The binder covered a surface of the hydrogenase maturation factor HypA made up of β-strands, the loops around them and one side of a neighboring helix. Variants of this 65-residue minibinder were ranked in turn, each against the running best from which it was made. All structures were computed models of the binder with its target, and all binding outcomes were predictions rather than measurements.

Target sequence: MHELSVTEHILNLALQYAEKNQATRVTDIYLVIGRLSSFVDDSIQFYWDLISQNTLCEGAALHFERVPARLLCLNCEQEFEIHTELAPCPNCFSTRVKVLTGEEFYLDSIAIETTTEKENEQSSDHC

Starting binder sequence: NPPPPGGVHIPVYVIELDGDLIVVVVRQGDKPPVVLRRFRRNDPRYTRAAAQRLFDEWMRRLLAQ

A model of the two together, with the target as the first chain:
Amino acid sequence: MHELSVTEHILNLALQYAEKNQATRVTDIYLVIGRLSSFVDDSIQFYWDLISQNTLCEGAALHFERVPARLLCLNCEQEFEIHTELAPCPNCFSTRVKVLTGEEFYLDSIAIETTTEKENEQSSDHC
Amino acid sequence: NPPPPGGVHIPVYVIELDGDLIVVVVRQGDKPPVVLRRFRRNDPRYTRAAAQRLFDEWMRRLLAQ
Repeated sequence: MHELSVTEHILNLALQYAEKNQATRVTDIYLVIGRLSSFVDDSIQFYWDLISQNTLCEGAALHFERVPARLLCLNCEQEFEIHTELAPCPNCFSTRVKVLTGEEFYLDSIAIETTTEKENEQSSDHC
Repeated sequence: NPPPPGGVHIPVYVIELDGDLIVVVVRQGDKPPVVLRRFRRNDPRYTRAAAQRLFDEWMRRLLAQ
């Protein structure tokens, strides 16, 4: 359910930007997932395949990029990254940390096709 | 897999540290970044949810144009 609503949001953004750019088709969807995100690629793929049918995004390839989370130690105020799981501050070993980023899942970019440029090359003037 | 050159980039926000400040910044491809808000590092008003709300409002205004 959480994945469905996020996937719907991503699809709506992709469609809005595709239409804004005169796309006839969306071929690729580039997604970024923070390392601390609870989202699962296969669940997102499942919902995407279902809801993208009969849209400009039907058949688009999904690309998932996992990125490290960034934390701020509240004891020594150093920023650090984690790549697999939560860990104490590597400088002072405190567990008092604030997550700056790494819990999100977002649409970075899309690749599109258009036919407007080809149609303009064959303009017919019947005056 | 990085997007191909010339793809359509969507605005996103990132959290940057600038000295004593946490900075909520919008980035979109090669466009100049947009700072939404700065918080001191110990400001209890900074949360990921607060940053997300700032970005959602900014995005809503952008898409309404």

Candidate 1 carried P3Q/Y46V, both in binder loops. Pro3 had rested on target Ser109, while Tyr46 had lain against target Lys98 and hydrogen-bonded to the backbone of target Leu100. Taken together, the mutations appeared to disfavor predicted binding strongly. The binder could not be placed reliably, and the effects of the two changes could not be separated.

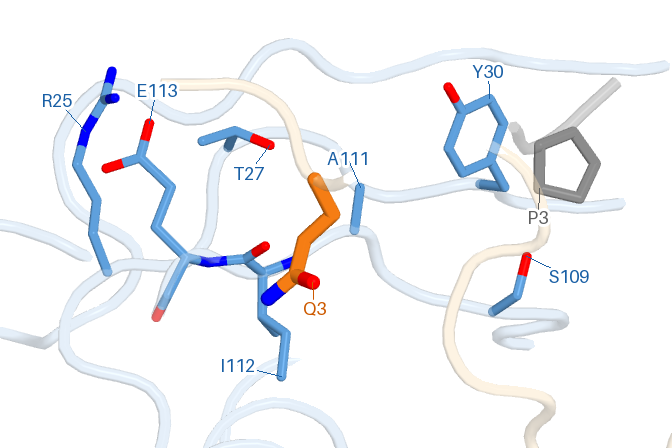
P3Q overlaid on the earlier pose near target Tyr30, Ser109 and Ala111, with the old side chain gray, the new one orange and target residues blue. Here and below, any dashes link polar atoms that lie close in one sampled model; some don't hold up in repeat predictions, and the text doesn't count them.

Candidate 2, E16D/M59L, altered two peripheral binder residues: Glu16 in strand 2 had grazed target Arg70, and Met59 in the helix had grazed target Leu13 and Tyr17. With this pair, modelled binding became much worse, and no dependable complex emerged. Such faint contacts did not explain so large a loss.

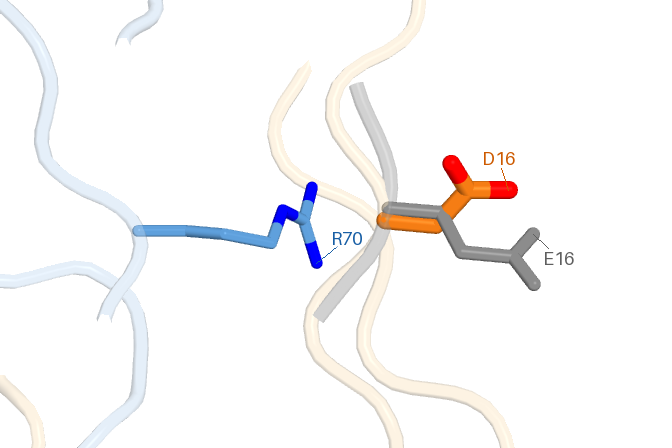
E16D overlaid on the earlier pose beside target Arg70.

Candidate 3, I22A, shortened binder Ile22, a strand 3 residue that had sat against target Leu100. Predicted binding deteriorated relative to the running best, and the binder's position became uncertain. Alanine was probably too small to maintain the hydrophobic packing around that leucine.

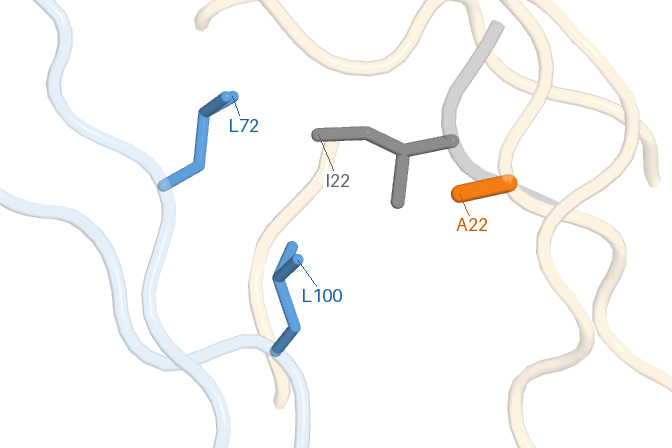
I22A with target Leu72 and Leu100.

Candidate 4 carried I15Y/L63F. Binder Ile15 in strand 2 had contacted target Leu100 and Thr101 and made a backbone hydrogen bond to target Arg70, while Leu63 in the binder helix had met target Tyr17. The variant was predicted to underperform the running best by a wide margin and had no reliable placement. Either aromatic ring may have been too bulky for its site.

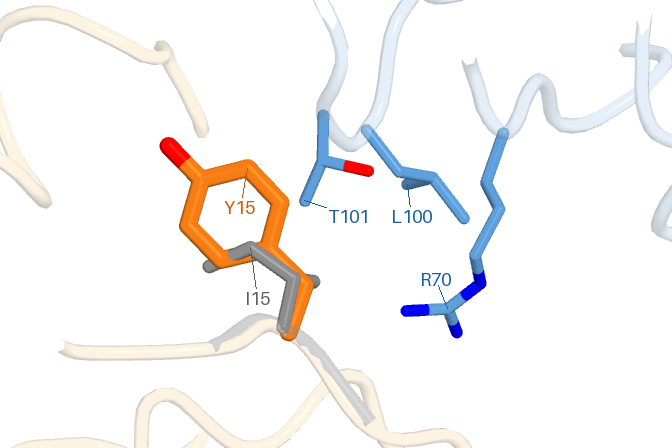
I15Y overlaid on the earlier pose near target Arg70, Leu100 and Thr101.

Candidate 5, R41I, replaced a binder loop arginine that had leaned on target Leu72 and hydrogen-bonded to the backbone of target Glu77. For this binder, the mutation helped predicted binding, and it was carried forward. Ile41 packed against both residues and formed a backbone hydrogen bond to target Lys98. Target Glu77 lost a hydrogen bond from binder Asn42 but was also relieved of the nearby negative charge of binder Asp20. A compact hydrophobic side chain probably suited the target leucine better, and reduced repulsion may have contributed.

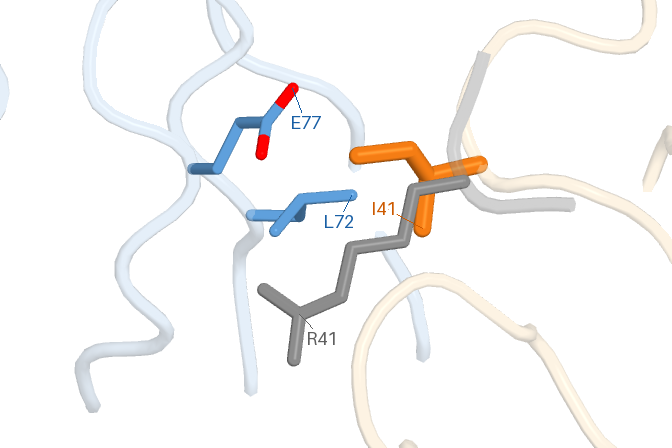
R41I with target Leu72 and Glu77.

Candidate 6, G7V, added a side chain to binder strand 1, where Gly7 had only brushed target Ile110. Against the target, the variant was predicted to perform about on par with the running best, and it was not retained. Val7 lightly touched target Ser109, Ile110 and Ala111. Binder Gly6 gained a backbone hydrogen bond with target Ile112, while binder Ile10 lost contact with target Ser109, changes that may have offset each other.

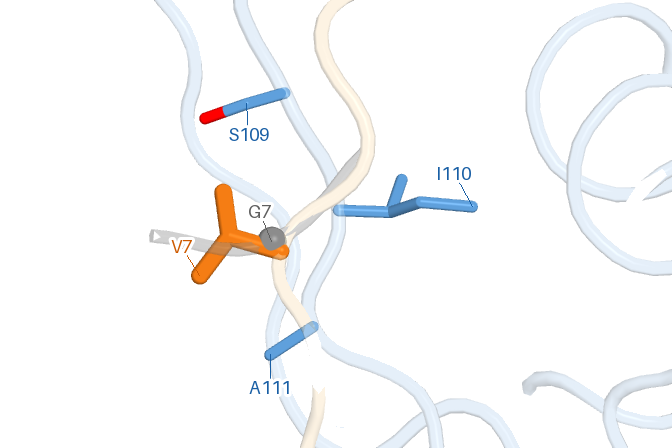
G7V with target Ser109, Ile110 and Ala111.

Candidate 7 carried P4L/I41R. Binder Pro4 had no consistent target contact in the running best, whereas Ile41 had covered target Leu72 and Glu77. Together, the mutations appeared to disfavor modelled binding heavily, leaving no trustworthy pose. Restoring arginine presumably undid the earlier gain, and losing a rigid proline may have added to the cost.

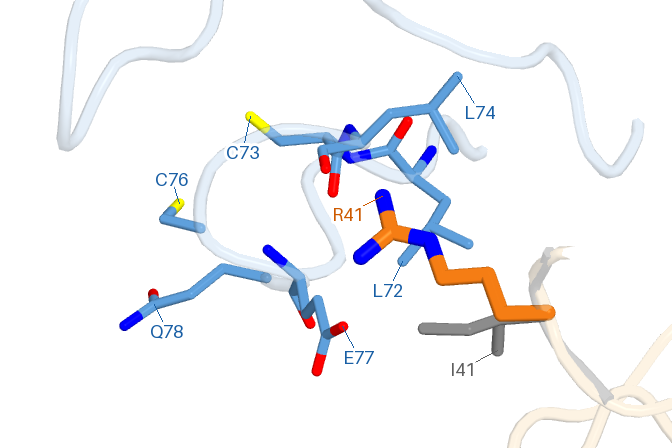
I41R overlaid on the earlier pose near target Leu72, Leu74 and Glu77.

Candidate 8, I15T, changed only the binder isoleucine that had lain on target Leu100 and Thr101. Here, predicted binding became much worse. Thr15 scarcely reached either residue. The smaller, more polar side chain may have weakened hydrophobic packing, either against the target or within the binder itself.

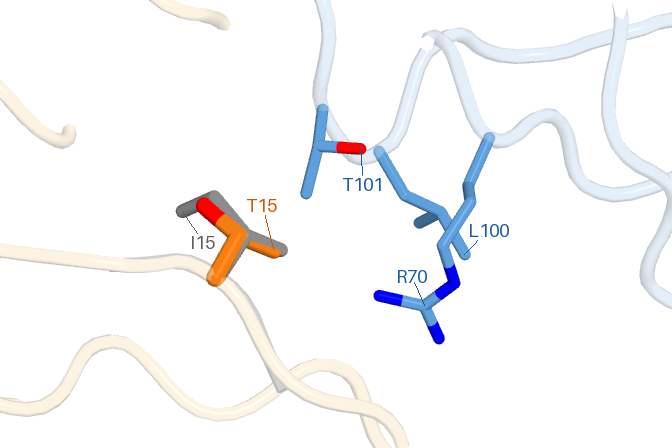
I15T with target Arg70, Leu100 and Thr101.

Candidate 9, H9F/I10F, altered binder strand 1. His9 had contacted target Ser109. Ile10 had paired its backbone with target Asp108 and nestled between the target's helix (Leu13, Tyr17) and strand (Leu107 to Ile110). Computed binding declined relative to the running best. Both phenylalanines kept these contacts, and Phe10 also reached target Ala14. Elsewhere, binder Asp43 gained a backbone hydrogen bond to target Lys98, and binder Ile15 parted from target Thr101. The contacts did not readily explain the decline, although a ring may have crowded the groove between helix and strand.

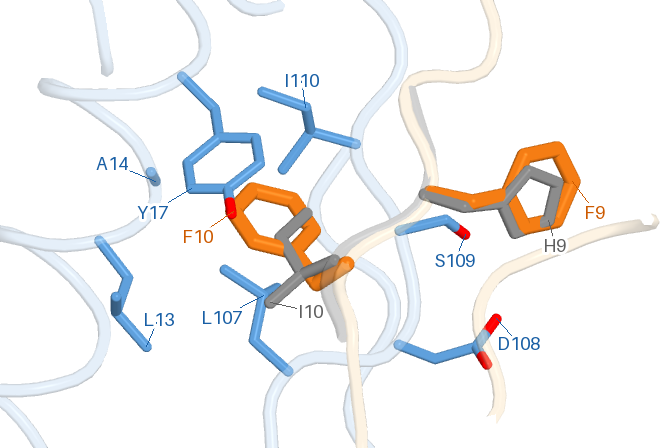
H9F/I10F with target Leu13, Ala14, Tyr17 and Leu107 to Ile110.

Candidate 10, Y46R, replaced the binder tyrosine that had rested on target Lys98. The variant's predicted binding fell far short of the running best. Arg46 found no stable partner on the target, and binder Ile15 lost contact with target Thr101. An aromatic ring can lie along the hydrocarbon stem of a lysine, whereas arginine was probably disfavored by its like charge.

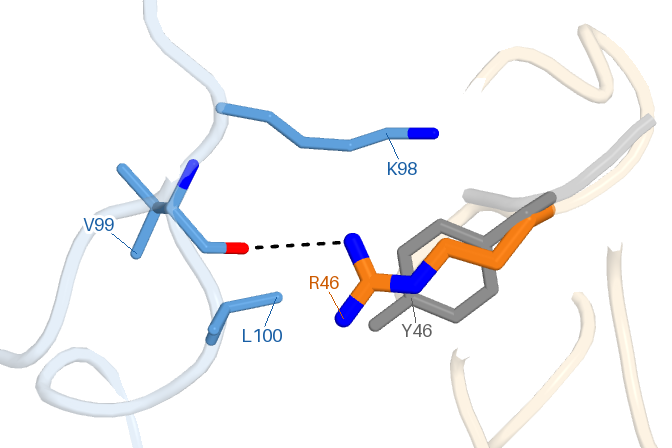
Y46R with target Lys98, Val99 and Leu100.

Candidate 11 carried L17Y/R48P. Binder Leu17 in strand 2 had touched target Glu79 and Leu100, and Arg48 in the binder helix had formed a salt bridge with target Glu103. For this binder, the pair greatly hindered predicted binding. Tyr17 met target Lys98 instead, Pro48 made no lasting contact, and binder Ile15 lost its hold on target Arg70, Leu100 and Thr101. The missing salt bridge, a proline in the helix and a displaced strand 2 were all plausible causes.

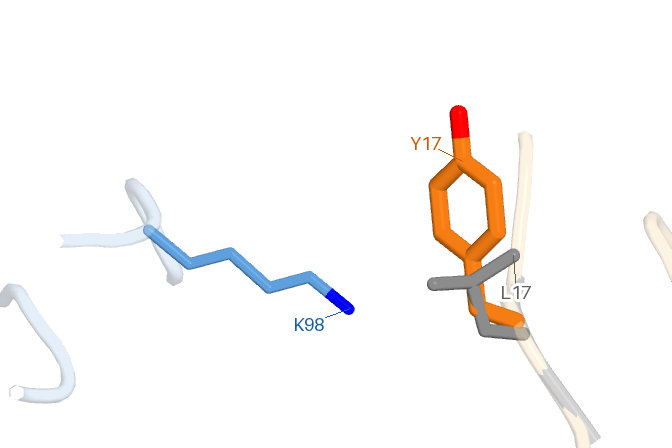
L17Y beside target Lys98, with the old binder overlaid on the new pose.

Candidate 12, I22D/I41W, exchanged two binder isoleucines: Ile22 had adjoined target Leu100, and Ile41 target Leu72 and Glu77. The variant was predicted to perform far worse than the running best and could not be positioned with confidence. A carboxylate beside a leucine, an oversized ring in the loop, or both may have disrupted this hydrophobic patch.

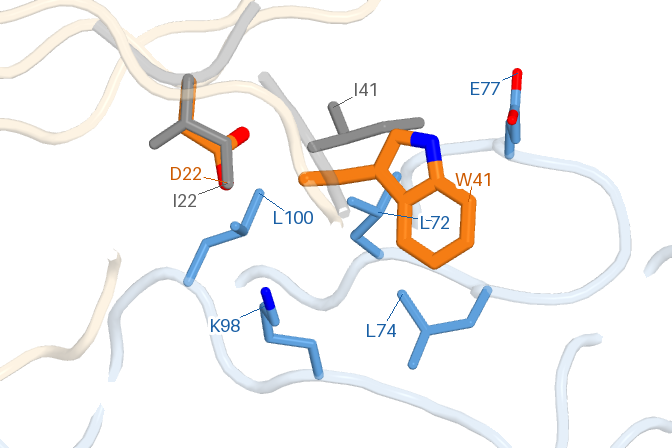
I22D/I41W overlaid on the earlier pose near target Leu72, Glu77, Lys98 and Leu100.

Candidate 13 carried I10M/M59F. Binder Ile10 had occupied the groove lined by target Leu13, Tyr17 and Leu107, while binder Met59 had just reached that tyrosine. In combination, the mutations appeared to disfavor computed binding strongly, and the bound arrangement was uncertain. Flexible methionine may have filled the groove less well, or phenylalanine may have disturbed the packing of the binder helix.

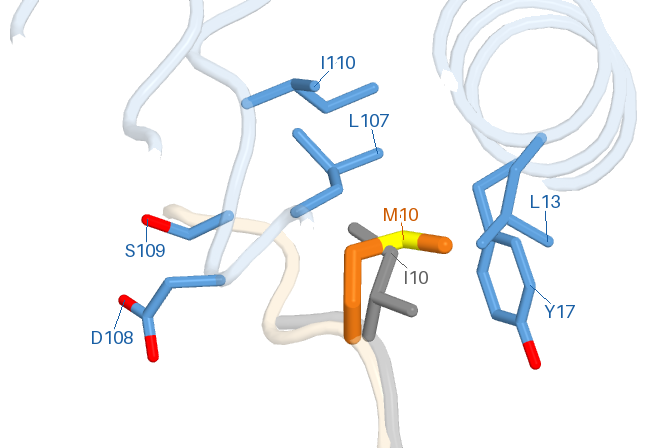
I10M overlaid on the earlier pose near target Leu13, Tyr17 and Leu107.

Candidate 14 carried V8S/I15Y. Binder Val8 in strand 1 had sat among target Tyr17, Asn21, Ile110 and Ile112, pairing its backbone with target Ile110, and binder Ile15 had met target Leu100 and Thr101. With these mutations, predicted binding became much worse, and no reliable pose was obtained. Serine probably suited the largely nonpolar site poorly, but I15Y had also featured in candidate 4, so neither could be singled out.

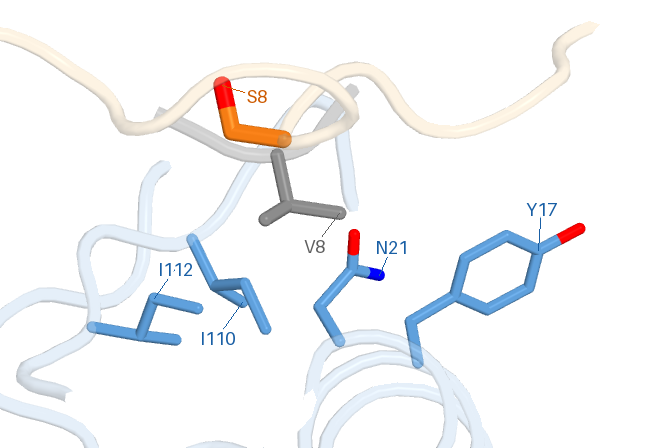
V8S overlaid on the earlier pose near target Tyr17, Asn21, Ile110 and Ile112.

Candidate 15 carried G7V/I22L. Binder Gly7 had skimmed target Ile110, and binder Ile22 had rested on target Leu100. Predicted binding improved over the running best, and both mutations were carried forward. Leu22 kept the leucine contact, Val7 touched the target only lightly, and binder Gly6 again paired with target Ile112. Binder Ile15 lost target Thr101, and binder Leu17 lost target Glu79 and Leu100. Because G7V alone had been neutral, the gain probably came from the shape of Leu22, by itself or together with the extended strand pairing.

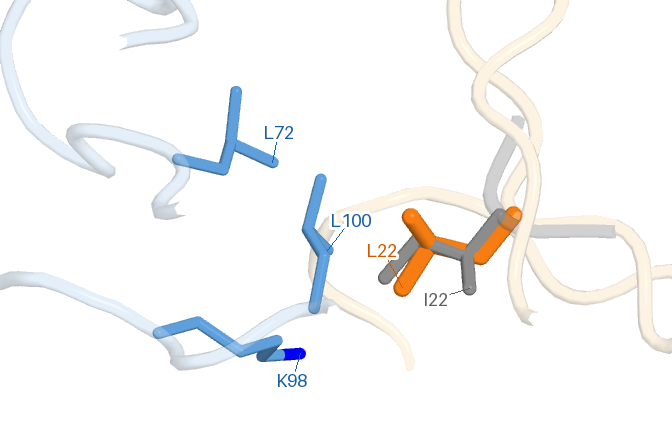
I22L with target Leu72, Lys98 and Leu100.

Candidate 16 carried I10W/L17H. In the running best, binder Ile10 contacted target Leu13, Tyr17, Leu107 and Asp108, and binder Leu17 lay on target Leu72. The variant was predicted to underperform the running best severely. Trp10 kept the backbone bond to target Asp108 but packed only against target Tyr17, suggesting that it was too large for the groove. His17 stayed on target Leu72 and hydrogen-bonded to target Glu79. Meanwhile, binder Val8 lost its packing with target Ile110, and binder Ile15 separated from target Arg70 and Leu100.

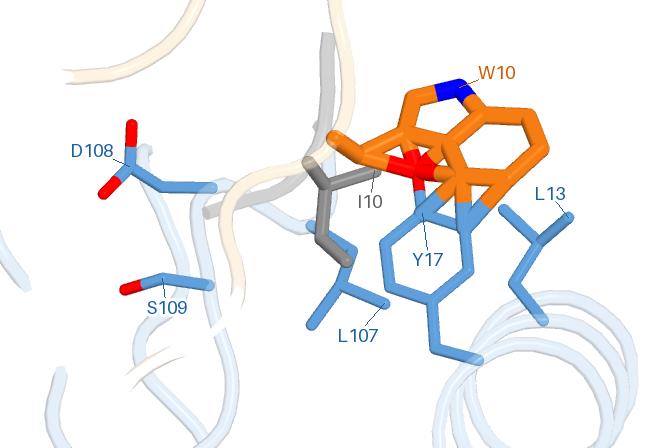
I10W with target Leu13, Tyr17, Leu107 and Asp108.

Candidate 17, I10L/Y13M, changed the same groove-filling isoleucine along with binder Tyr13, a strand 2 residue without regular target contact. For this binder, the pair helped predicted binding and was retained. Leu10 preserved the isoleucine's contacts and added target Ser109, Met13 stayed off the interface, and binder Ile15 lost its contacts with target Arg70 and Leu100. Leucine may have fitted the groove better, although an effect of Met13 within the binder could not be excluded.

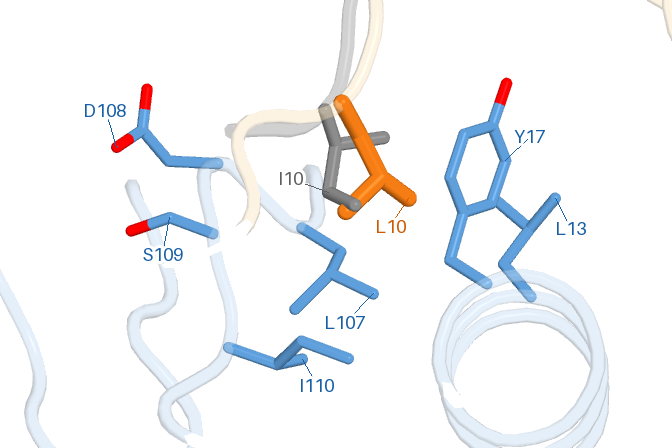
I10L with target Leu13, Tyr17 and Leu107 to Ile110.

Candidate 18 carried V8G/R48H. Binder Val8 had been surrounded by target Tyr17, Asn21, Ile110 and Ile112, and binder Arg48 had lain against target Glu103 and Glu104. Against the target, the variant was predicted to perform far worse than the running best, with no dependable placement. Glycine may have emptied the valine's site and loosened the strand, while the shorter, mostly neutral histidine may have matched the glutamates poorly.

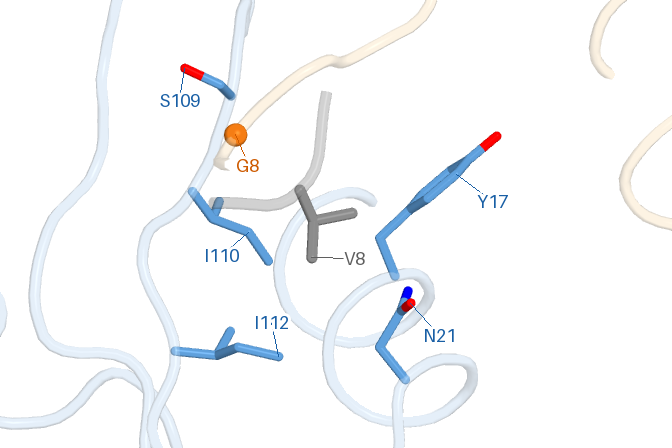
V8G overlaid on the earlier pose near target Tyr17, Asn21, Ile110 and Ile112.

The best design overall was candidate 17, which carried G7V/I10L/Y13M/I22L/R41I. Its predicted binding was far better than that of the starting design, and its interface was modelled with confidence.

Final binder sequence: NPPPPGVVHLPVMVIELDGDLLVVVVRQGDKPPVVLRRFRINDPRYTRAAAQRLFDEWMRRLLAQ

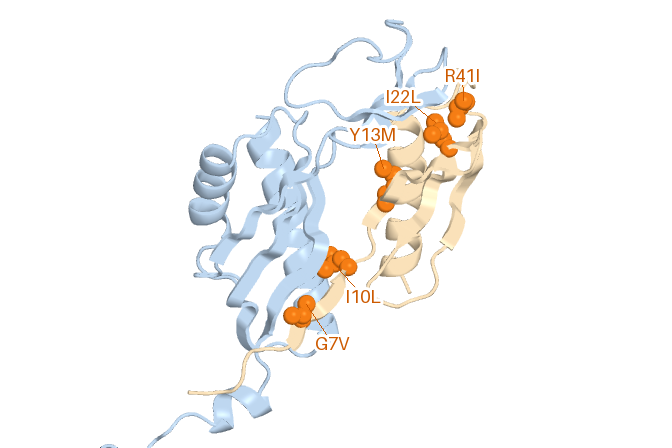
The final complex, with the target pale blue, the binder pale orange and the side chains that differ from the start as orange spheres.

On this target, the predictions favored a binder strand whose backbone paired, at positions 6, 8 and 10, with target Ile112, Ile110 and Asp108. They favored modest aliphatic side chains facing the target helix, valine at 8 and leucine at 10, with binder Pro11 and Leu63 also resting on target Tyr17. At the second patch, they favored isoleucine at binder position 41 against target Leu72, tyrosine at 46 along target Lys98 and, on evidence from paired mutations only, arginine at 48 beside target Glu103 and Glu104. Isoleucine at 15 and leucine at 22 were also preferred, though neither kept a steady target contact in the final model, so their role may have been partly structural.

The predictions disfavored threonine at binder position 15, alanine at 22 and arginine at 41 or 46. Less certainly, because each came with a second mutation, they disfavored aromatic residues or methionine at 10, serine or glycine at 8, tyrosine at 15, aspartate at 22 and tryptophan at 41. Overall, they favored hydrophobic side chains sized to their sites over added bulk.